User: The target is an HNH/Endo VII superfamily nuclease toxin domain-containing protein from Pseudomonadota.

Target sequence: MAGCPGTKNKKTTYEGKSRRDALRQAKRDAGIPNNQQPFEISRVDLGDGYGGNIRNAKGVPVQTRQYHYRDKQGSVVVIQEHSLGHSKATPLHGAEPHFNVRPVDKVNGKILDTGSVPDTHGHYNFPLGM

Starting minibinder: QPPVDIYELYQLYLSARSPREVYRALRRRAPGVSDREARAVYRAMIRDVDVADDLFDRLLRRLARQQ

The two are predicted to dock like this:
């Protein structure tokens, strides 16, 4: 049942003590060995969740990193980082720095930005400069 | 000297196309980071992105505390 202590789903958040802590917890939850380096790092325009992009004060789309990993079953899992100076973004975005864990469609290779990997949190938050 | 914008510095790090761009950004924008520390990030980016990211995060936290 959602809401029990330790429940991990797209509506829950992990509060990491550091970026390292948040990333390692996301990897553990996703079944990614903590010593695995990503086999690909890509950069994409950061989405706002509504079909648009987050932009800086100059109107330029802000980019972020996506880290491509394989879980223990060999399936691709993508961890997206959302770590921006939100006071200068448009639309103004107040979300804390975090990671999202995204499944990848096995047929077409598309990252499922609205999907969730089973037994992972929706957000893995961490402090930046605190 | 104006305070370092840690979010802007991290965004530069995340968007950088090469370790050299990161080295230059640290040297230009983060006077509290020594040349040795900037070189350590540079070398880590070549070898192990997780180590590089962790080093950079530690530097950001220190810079934030110094302002």
């Amino acid at each position: 049942m959602a809401g029990c202590p330790g429940t991990k789903n797209k509506k829950t958040t992990y509060e990491g003590k550091s970026r390292r802590d948040a990333l390692r917890q996301a990897k553990r939850d996703a079944g990614i060995p903590n010593n695995q380096q990503p086999f690909e790092i890509s950069r994409v325009d950061l989405g706002d969740g509504y079909g648009g992009n987050i932009r800086n004060a100059k109107g330029v789309p802000v980019q972020t990193r996506q880290y491509h990993y394989r879980d223990k079953q060999g399936s691709v899992v993508v961890i997206q980082e959302h770590s921006l100076g939100h006071s200068k973004a448009t639309p103004l975005h107040g979300a804390e720095p975090h990671f999202n864990v995204r499944p990848v469609d096995k047929v077409n290779g598309k990252i499922l930005d609205t999907g969730s990997v089973p037994d992972t949190h929706g957000h893995y938050n961490f402090p930046l400069g605190m | 000297q104006p305070p370092v914008d840690i979010y802007e510095l991290y965004q530069l790090y995340l968007s950088a196309r090469s370790p050299r761009e990161v080295y230059r950004a640290l040297r230009r924008r983060a006077p509290g980071v020594s040349d040795r520390e900037a070189r350590a990030v540079y070398r880590a980016m070549i070898r192990d992105v997780d180590v590089a990211d962790d080093l950079f995060d530690r530097l950001l936290r220190r810079l934030a505390r110094q302002q």

What does the site look like?

Advisor: The binder's first helix lays Y7, Y10 and L14 against a target surface that includes R65, E81, G85 and L128. On its fourth helix, V49 rests on target P38 and I41, D50 forms a salt bridge with target K27, and D53 pairs with target R19 and R65. L60, R61 and A64 lie along the target's L128 and G129. All structures and binding effects here are computed, not measured in a laboratory.

User: Could L14→D cost the binder some of its grip?

Advisor: Yes, the predicted grip loosens sharply. Leucine sits against target R65 and E81, whereas the aspartate candidate has no reliable placement. Losing nonpolar surface and putting a negative charge near E81 may both hurt.

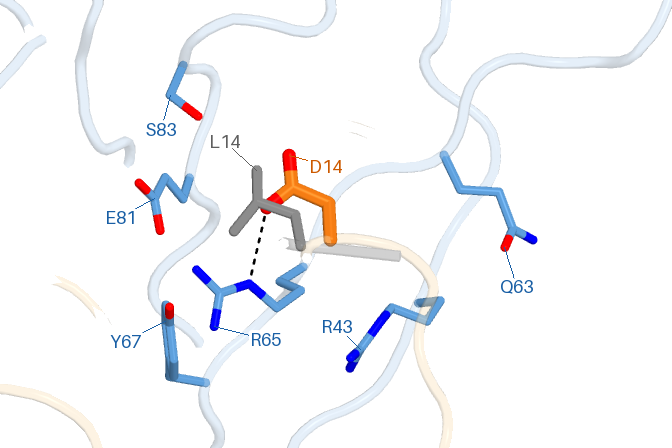
L14→D near target R65 and E81, with the old side chain gray, the new one orange and target residues blue. Only one of the repeated predictions is pictured each time, with dashes for its possible hydrogen bonds; some don't hold up in repeat predictions, and the text doesn't count them.

User: If L14→Y were adopted, would it be worth keeping?

Advisor: No, predicted binding declines steeply. The model again cannot settle on a complex. The space beside target R65 and E81 may suit leucine's size better than a rigid ring.

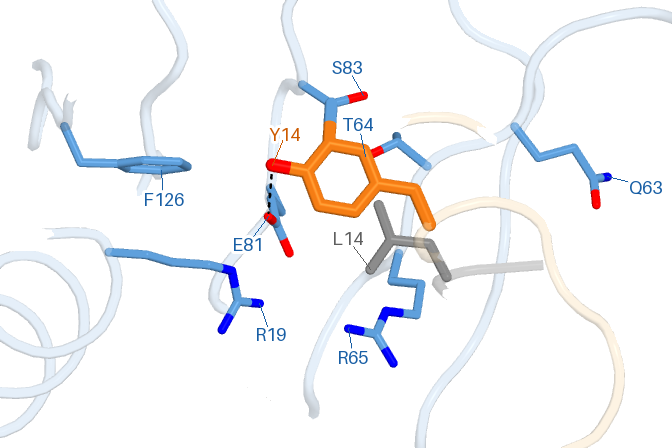
L14→Y with target R65, E81 and S83.

User: V49→I: keep or toss?

Advisor: Keep; predicted binding improves, and this becomes the baseline. Isoleucine retains valine's contacts with target P38 and I41 and also reaches R65, so its extra carbon probably fills spare room. Binder Y13 now meets R65 too, and binder R17 no longer sits close to the like-charged target R43.

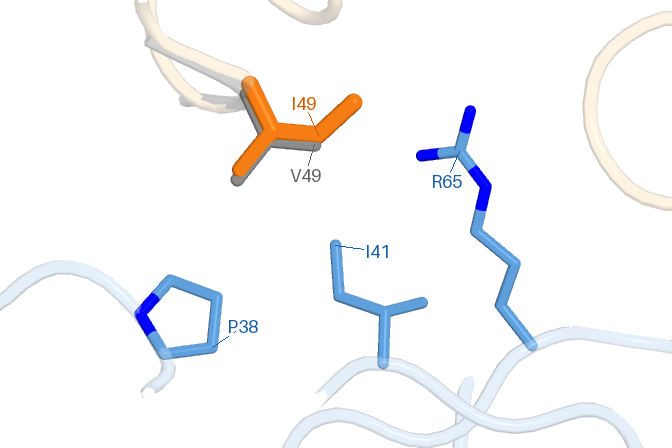
V49→I with target P38, I41 and R65.

User: I'm worried D53→S might wreck binding. Should I be?

Advisor: Yes, binding is predicted to worsen greatly. Neutral serine cannot reproduce aspartate's salt bridges to target R19 and R65, and no dependable pose emerges. This baseline seems to rely on that charge pairing.

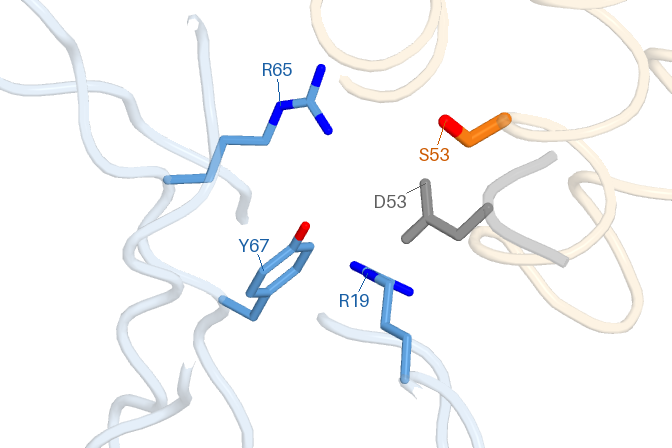
D53→S with target R19, R65 and Y67.

User: How does Y13→L stack up against the baseline?

Advisor: Far behind it in predicted binding. The first-helix tyrosine lies against target R65, while leucine finds no lasting contact. Binder M45 picks up R65, but I49 loses target I41. An aromatic face may be the better partner for arginine's flat end.

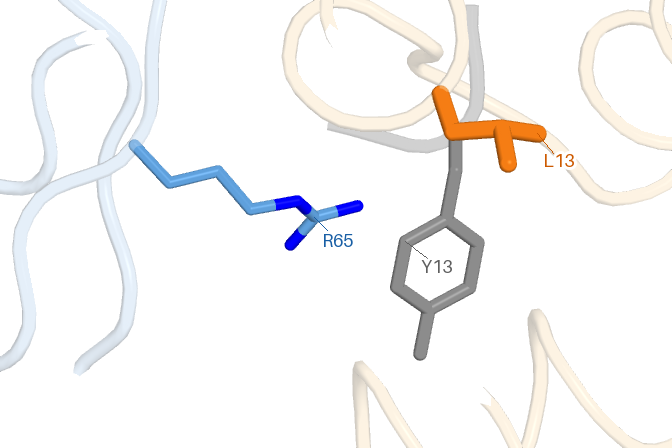
Y13→L beside target R65.

User: With D54→E, does the binder become less sticky?

Advisor: No, it is predicted to be about equally sticky, so the baseline stands. Either acid only grazes target R20 from the fourth helix, and the charge is unchanged.

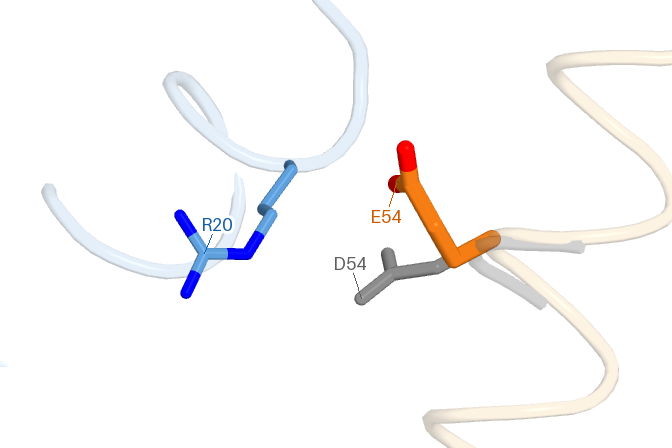
D54→E beside target R20.

User: Could Y7→R + D53→E weaken the grip?

Advisor: Yes, the modelled grip is much weaker. Y7 covers target G85, P97 and L128; arginine keeps only L128. Glutamate preserves the salt bridges to target R19 and R65, which makes the lost ring the likelier cause, though neither edit appears alone.

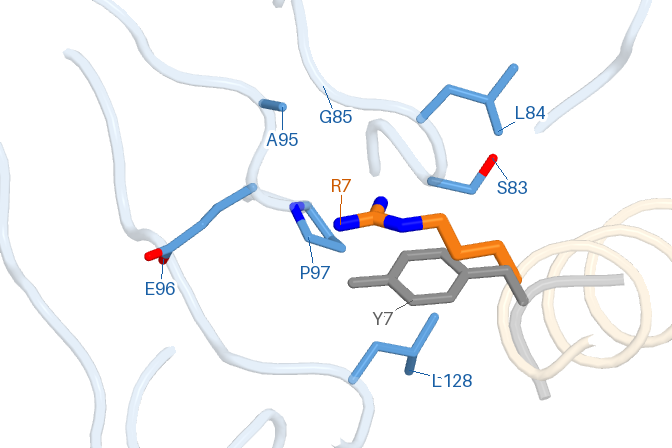
Y7→R with target G85, P97 and L128.

User: Would I49→M be worth adopting?

Advisor: No, predicted binding falls a long way. Of isoleucine's target partners, P38, I41 and R65, methionine retains only I41. A flexible, unbranched chain apparently fills this spot less well.

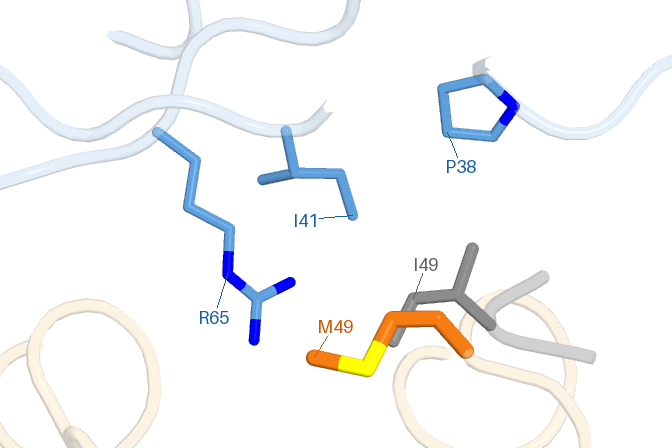
I49→M with target P38, I41 and R65.

User: Y13→W + I49→Y: keep or toss?

Advisor: Toss; predicted binding is far worse. Tryptophan stays on target R65 and adds a hydrogen bond involving the backbone. Tyrosine also hydrogen-bonds to R65 and reaches target Y67, but gives up P38, while binder L14 loses target R65 and S83. The larger rings may crowd the area, though their effects cannot be separated.

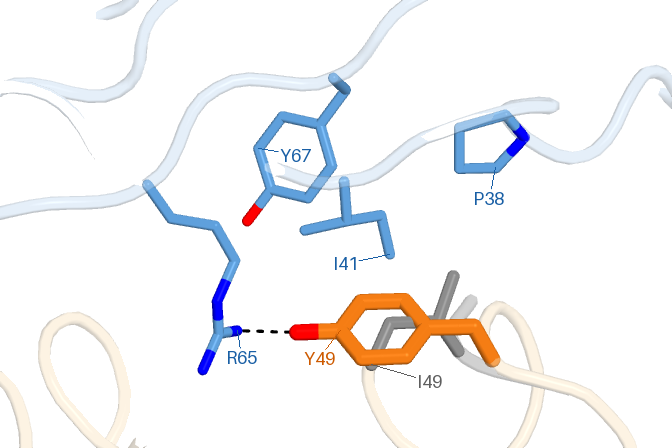
I49→Y with target P38, I41, R65 and Y67.

User: Should I worry about D48→S + L60→V?

Advisor: Yes, binding is expected to suffer badly. D48, in the loop before the fourth helix, hydrogen-bonds to target Q37, and L60 leans on target L128. Both shorter replacements merely brush those partners, and binder Y10 loses target S83 and P97. Either edit could be responsible.

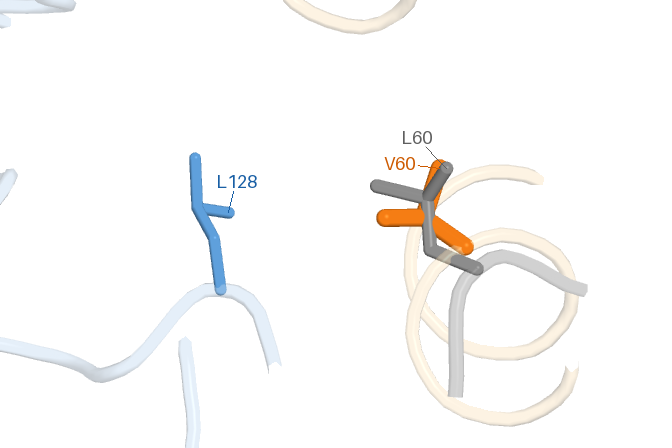
L60→V beside target L128.

User: How does S15→A + D50→E compare with the baseline?

Advisor: Ahead of it in predicted binding, so both edits carry forward. D50 only skims target K27 and Q37 in the outgoing baseline. The longer glutamate forms a salt bridge with K27, hydrogen-bonds to Y69 and rests against L23 and P38. Residue 15, ending the first helix, stays marginal near target R43, while binder Y13 and L14 gain backbone hydrogen bonds with target R65. Glutamate's reach is the more obvious explanation, but alanine may contribute.

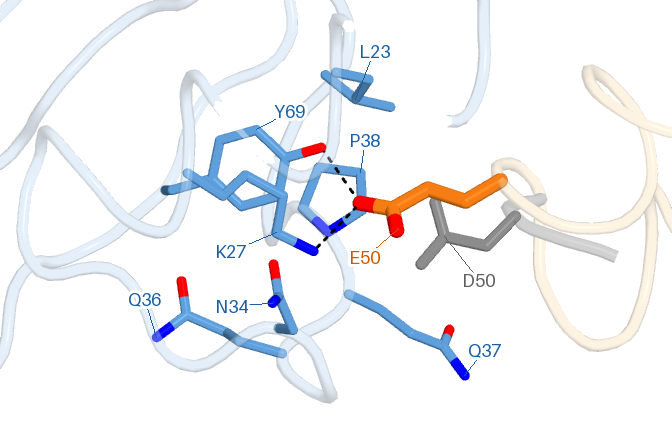
D50→E with target L23, K27, P38 and Y69.

User: On this baseline, does D53→S make the binder less sticky?

Advisor: No, it is predicted to become stickier, and this is the new baseline. Serine gives up the salt bridges to target R19 and R65 and a hydrogen bond to Y67, but hydrogen-bonds to R19. Binder I6 gains target L128, and Y7 gains G85 and P97. The same edit fares badly before A15 and E50 are present. Perhaps E50 now anchors the fourth helix, making the charge at 53 dispensable and letting the first helix settle.

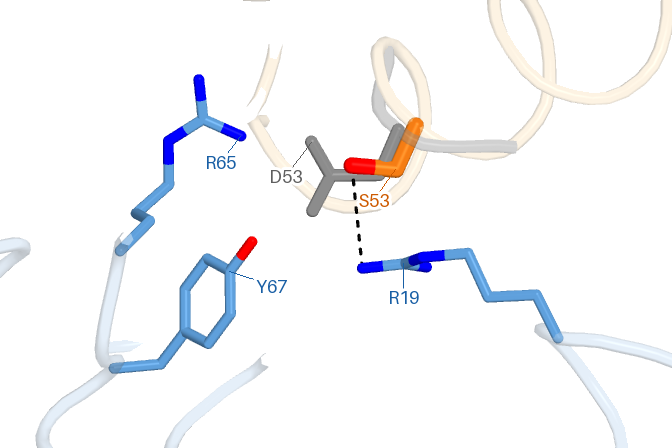
D53→S with target R19, R65 and Y67.

User: Could L14→Q + R61→M cost some grip?

Advisor: Yes, a great deal of predicted grip. L14 touches target E81 and shares a backbone hydrogen bond with R65; glutamine only skirts R65 and its surroundings. Methionine keeps R61's contact with target G129 but loses M130. The result fits a preference for leucine at 14, without isolating it.

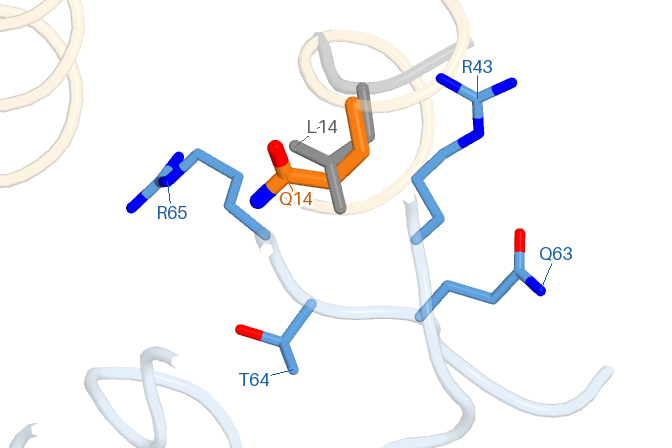
L14→Q with target R43, Q63, T64 and R65, the old binder overlaid on the new pose.

User: If A16→G were adopted, would it be worth keeping?

Advisor: No, predicted binding drops heavily. A16, in the loop after the first helix, makes a backbone hydrogen bond with target R43. With glycine that contact disappears and the binder sits differently, possibly because the loop is too flexible.

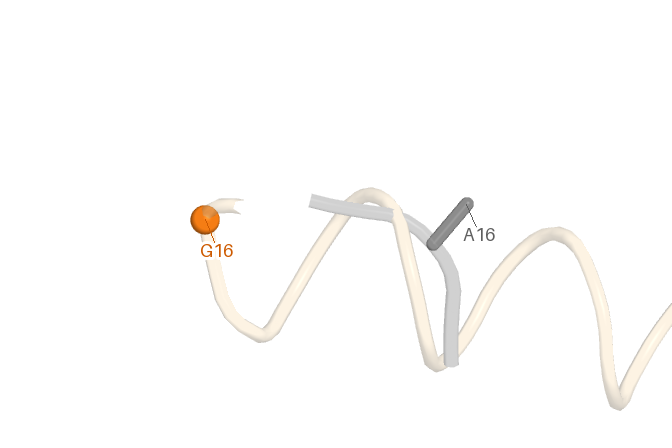
A16→G, the old binder overlaid on the new pose, with no target residue close enough to draw.

User: V22→F: keep or toss?

Advisor: Toss; predicted binding worsens. Neither side chain holds a target contact from the second helix, yet the pose shifts. Despite new hydrogen bonds nearby, binder Y7 loses target G85 and P97, and Y10 loses S83. The bulky ring may disturb the binder's own packing.

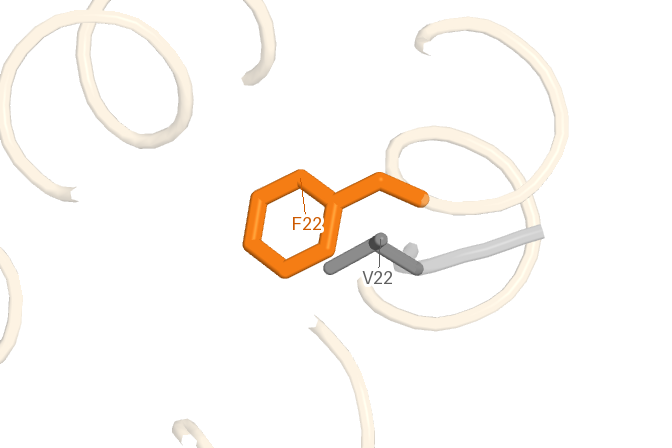
V22→F, with no target residue close enough to draw.

User: I'm worried about M45→P. Should I be?

Advisor: Yes, predicted binding is much poorer. Methionine has only a glancing contact with target R65, and proline has no steady one. Proline may distort the third helix, which would fit binder E50 losing its hydrogen bond to target Y69.

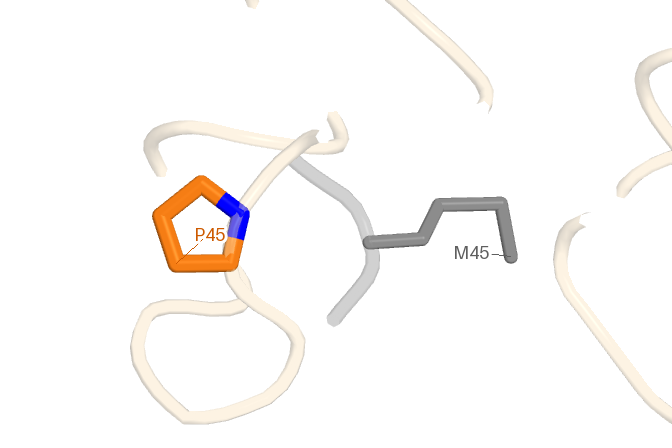
M45→P, the old binder overlaid on the new pose, with no target residue close enough to draw.

User: How does E50→P stack up?

Advisor: Far behind in predicted binding, with no trustworthy pose. Proline cannot supply glutamate's salt bridge to target K27 or hydrogen bond to Y69, lacks its reach toward L23, and may also strain the fourth helix.

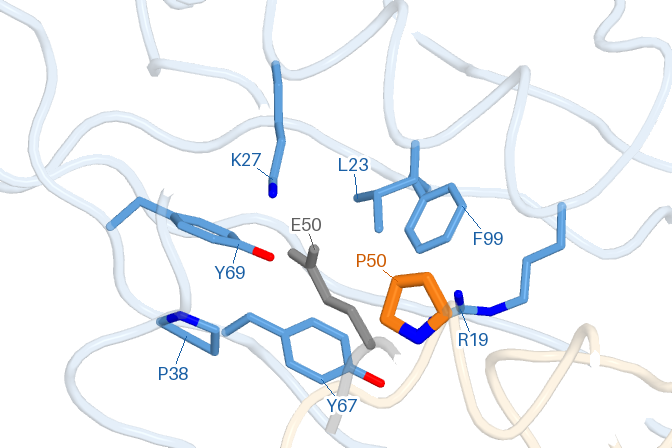
E50→P with target L23, K27 and Y69, the variant overlaid on the earlier design's pose.

User: Which design comes out best overall?

Advisor: The one carrying S15→A + V49→I + D50→E + D53→S. It is predicted to bind far better than the start, and its interface is modelled with confidence.

Final sequence: QPPVDIYELYQLYLAARSPREVYRALRRRAPGVSDREARAVYRAMIRDIEVASDLFDRLLRRLARQQ

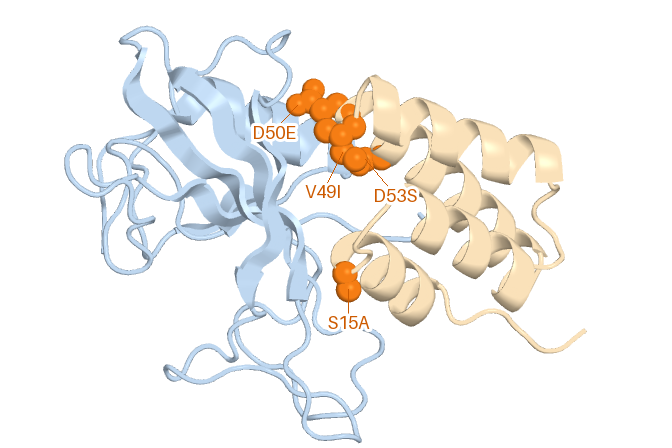
The final complex, with the target pale blue, the binder pale orange and side chains that differ from the start as orange spheres.

User: What does this target want from a binder?

Advisor: On the binder's first helix, the predictions favor aromatic Y7 and Y10 over the target surface around P97 and L128, with Y10 hydrogen-bonding to E81. They favor tyrosine at 13 against target R65, leucine at 14 beside E81, and alanine at 16, where the backbone meets target R43.

On the fourth helix, they favor branched, nonpolar isoleucine at 49 against target P38, I41 and R65, and an acid at 50 long enough to reach K27 and Y69. Position 53, facing target R19, depends on context: aspartate is preferred over serine until A15 and E50 are present, and serine afterward. Either acid serves at 54.

The predictions argue against aspartate or tyrosine at 14, leucine at 13, methionine at 49, and shortening 48 and 60 together. They also disfavor edits likely to disturb the binder's shape: glycine at 16, phenylalanine at 22, and proline at 45 or 50.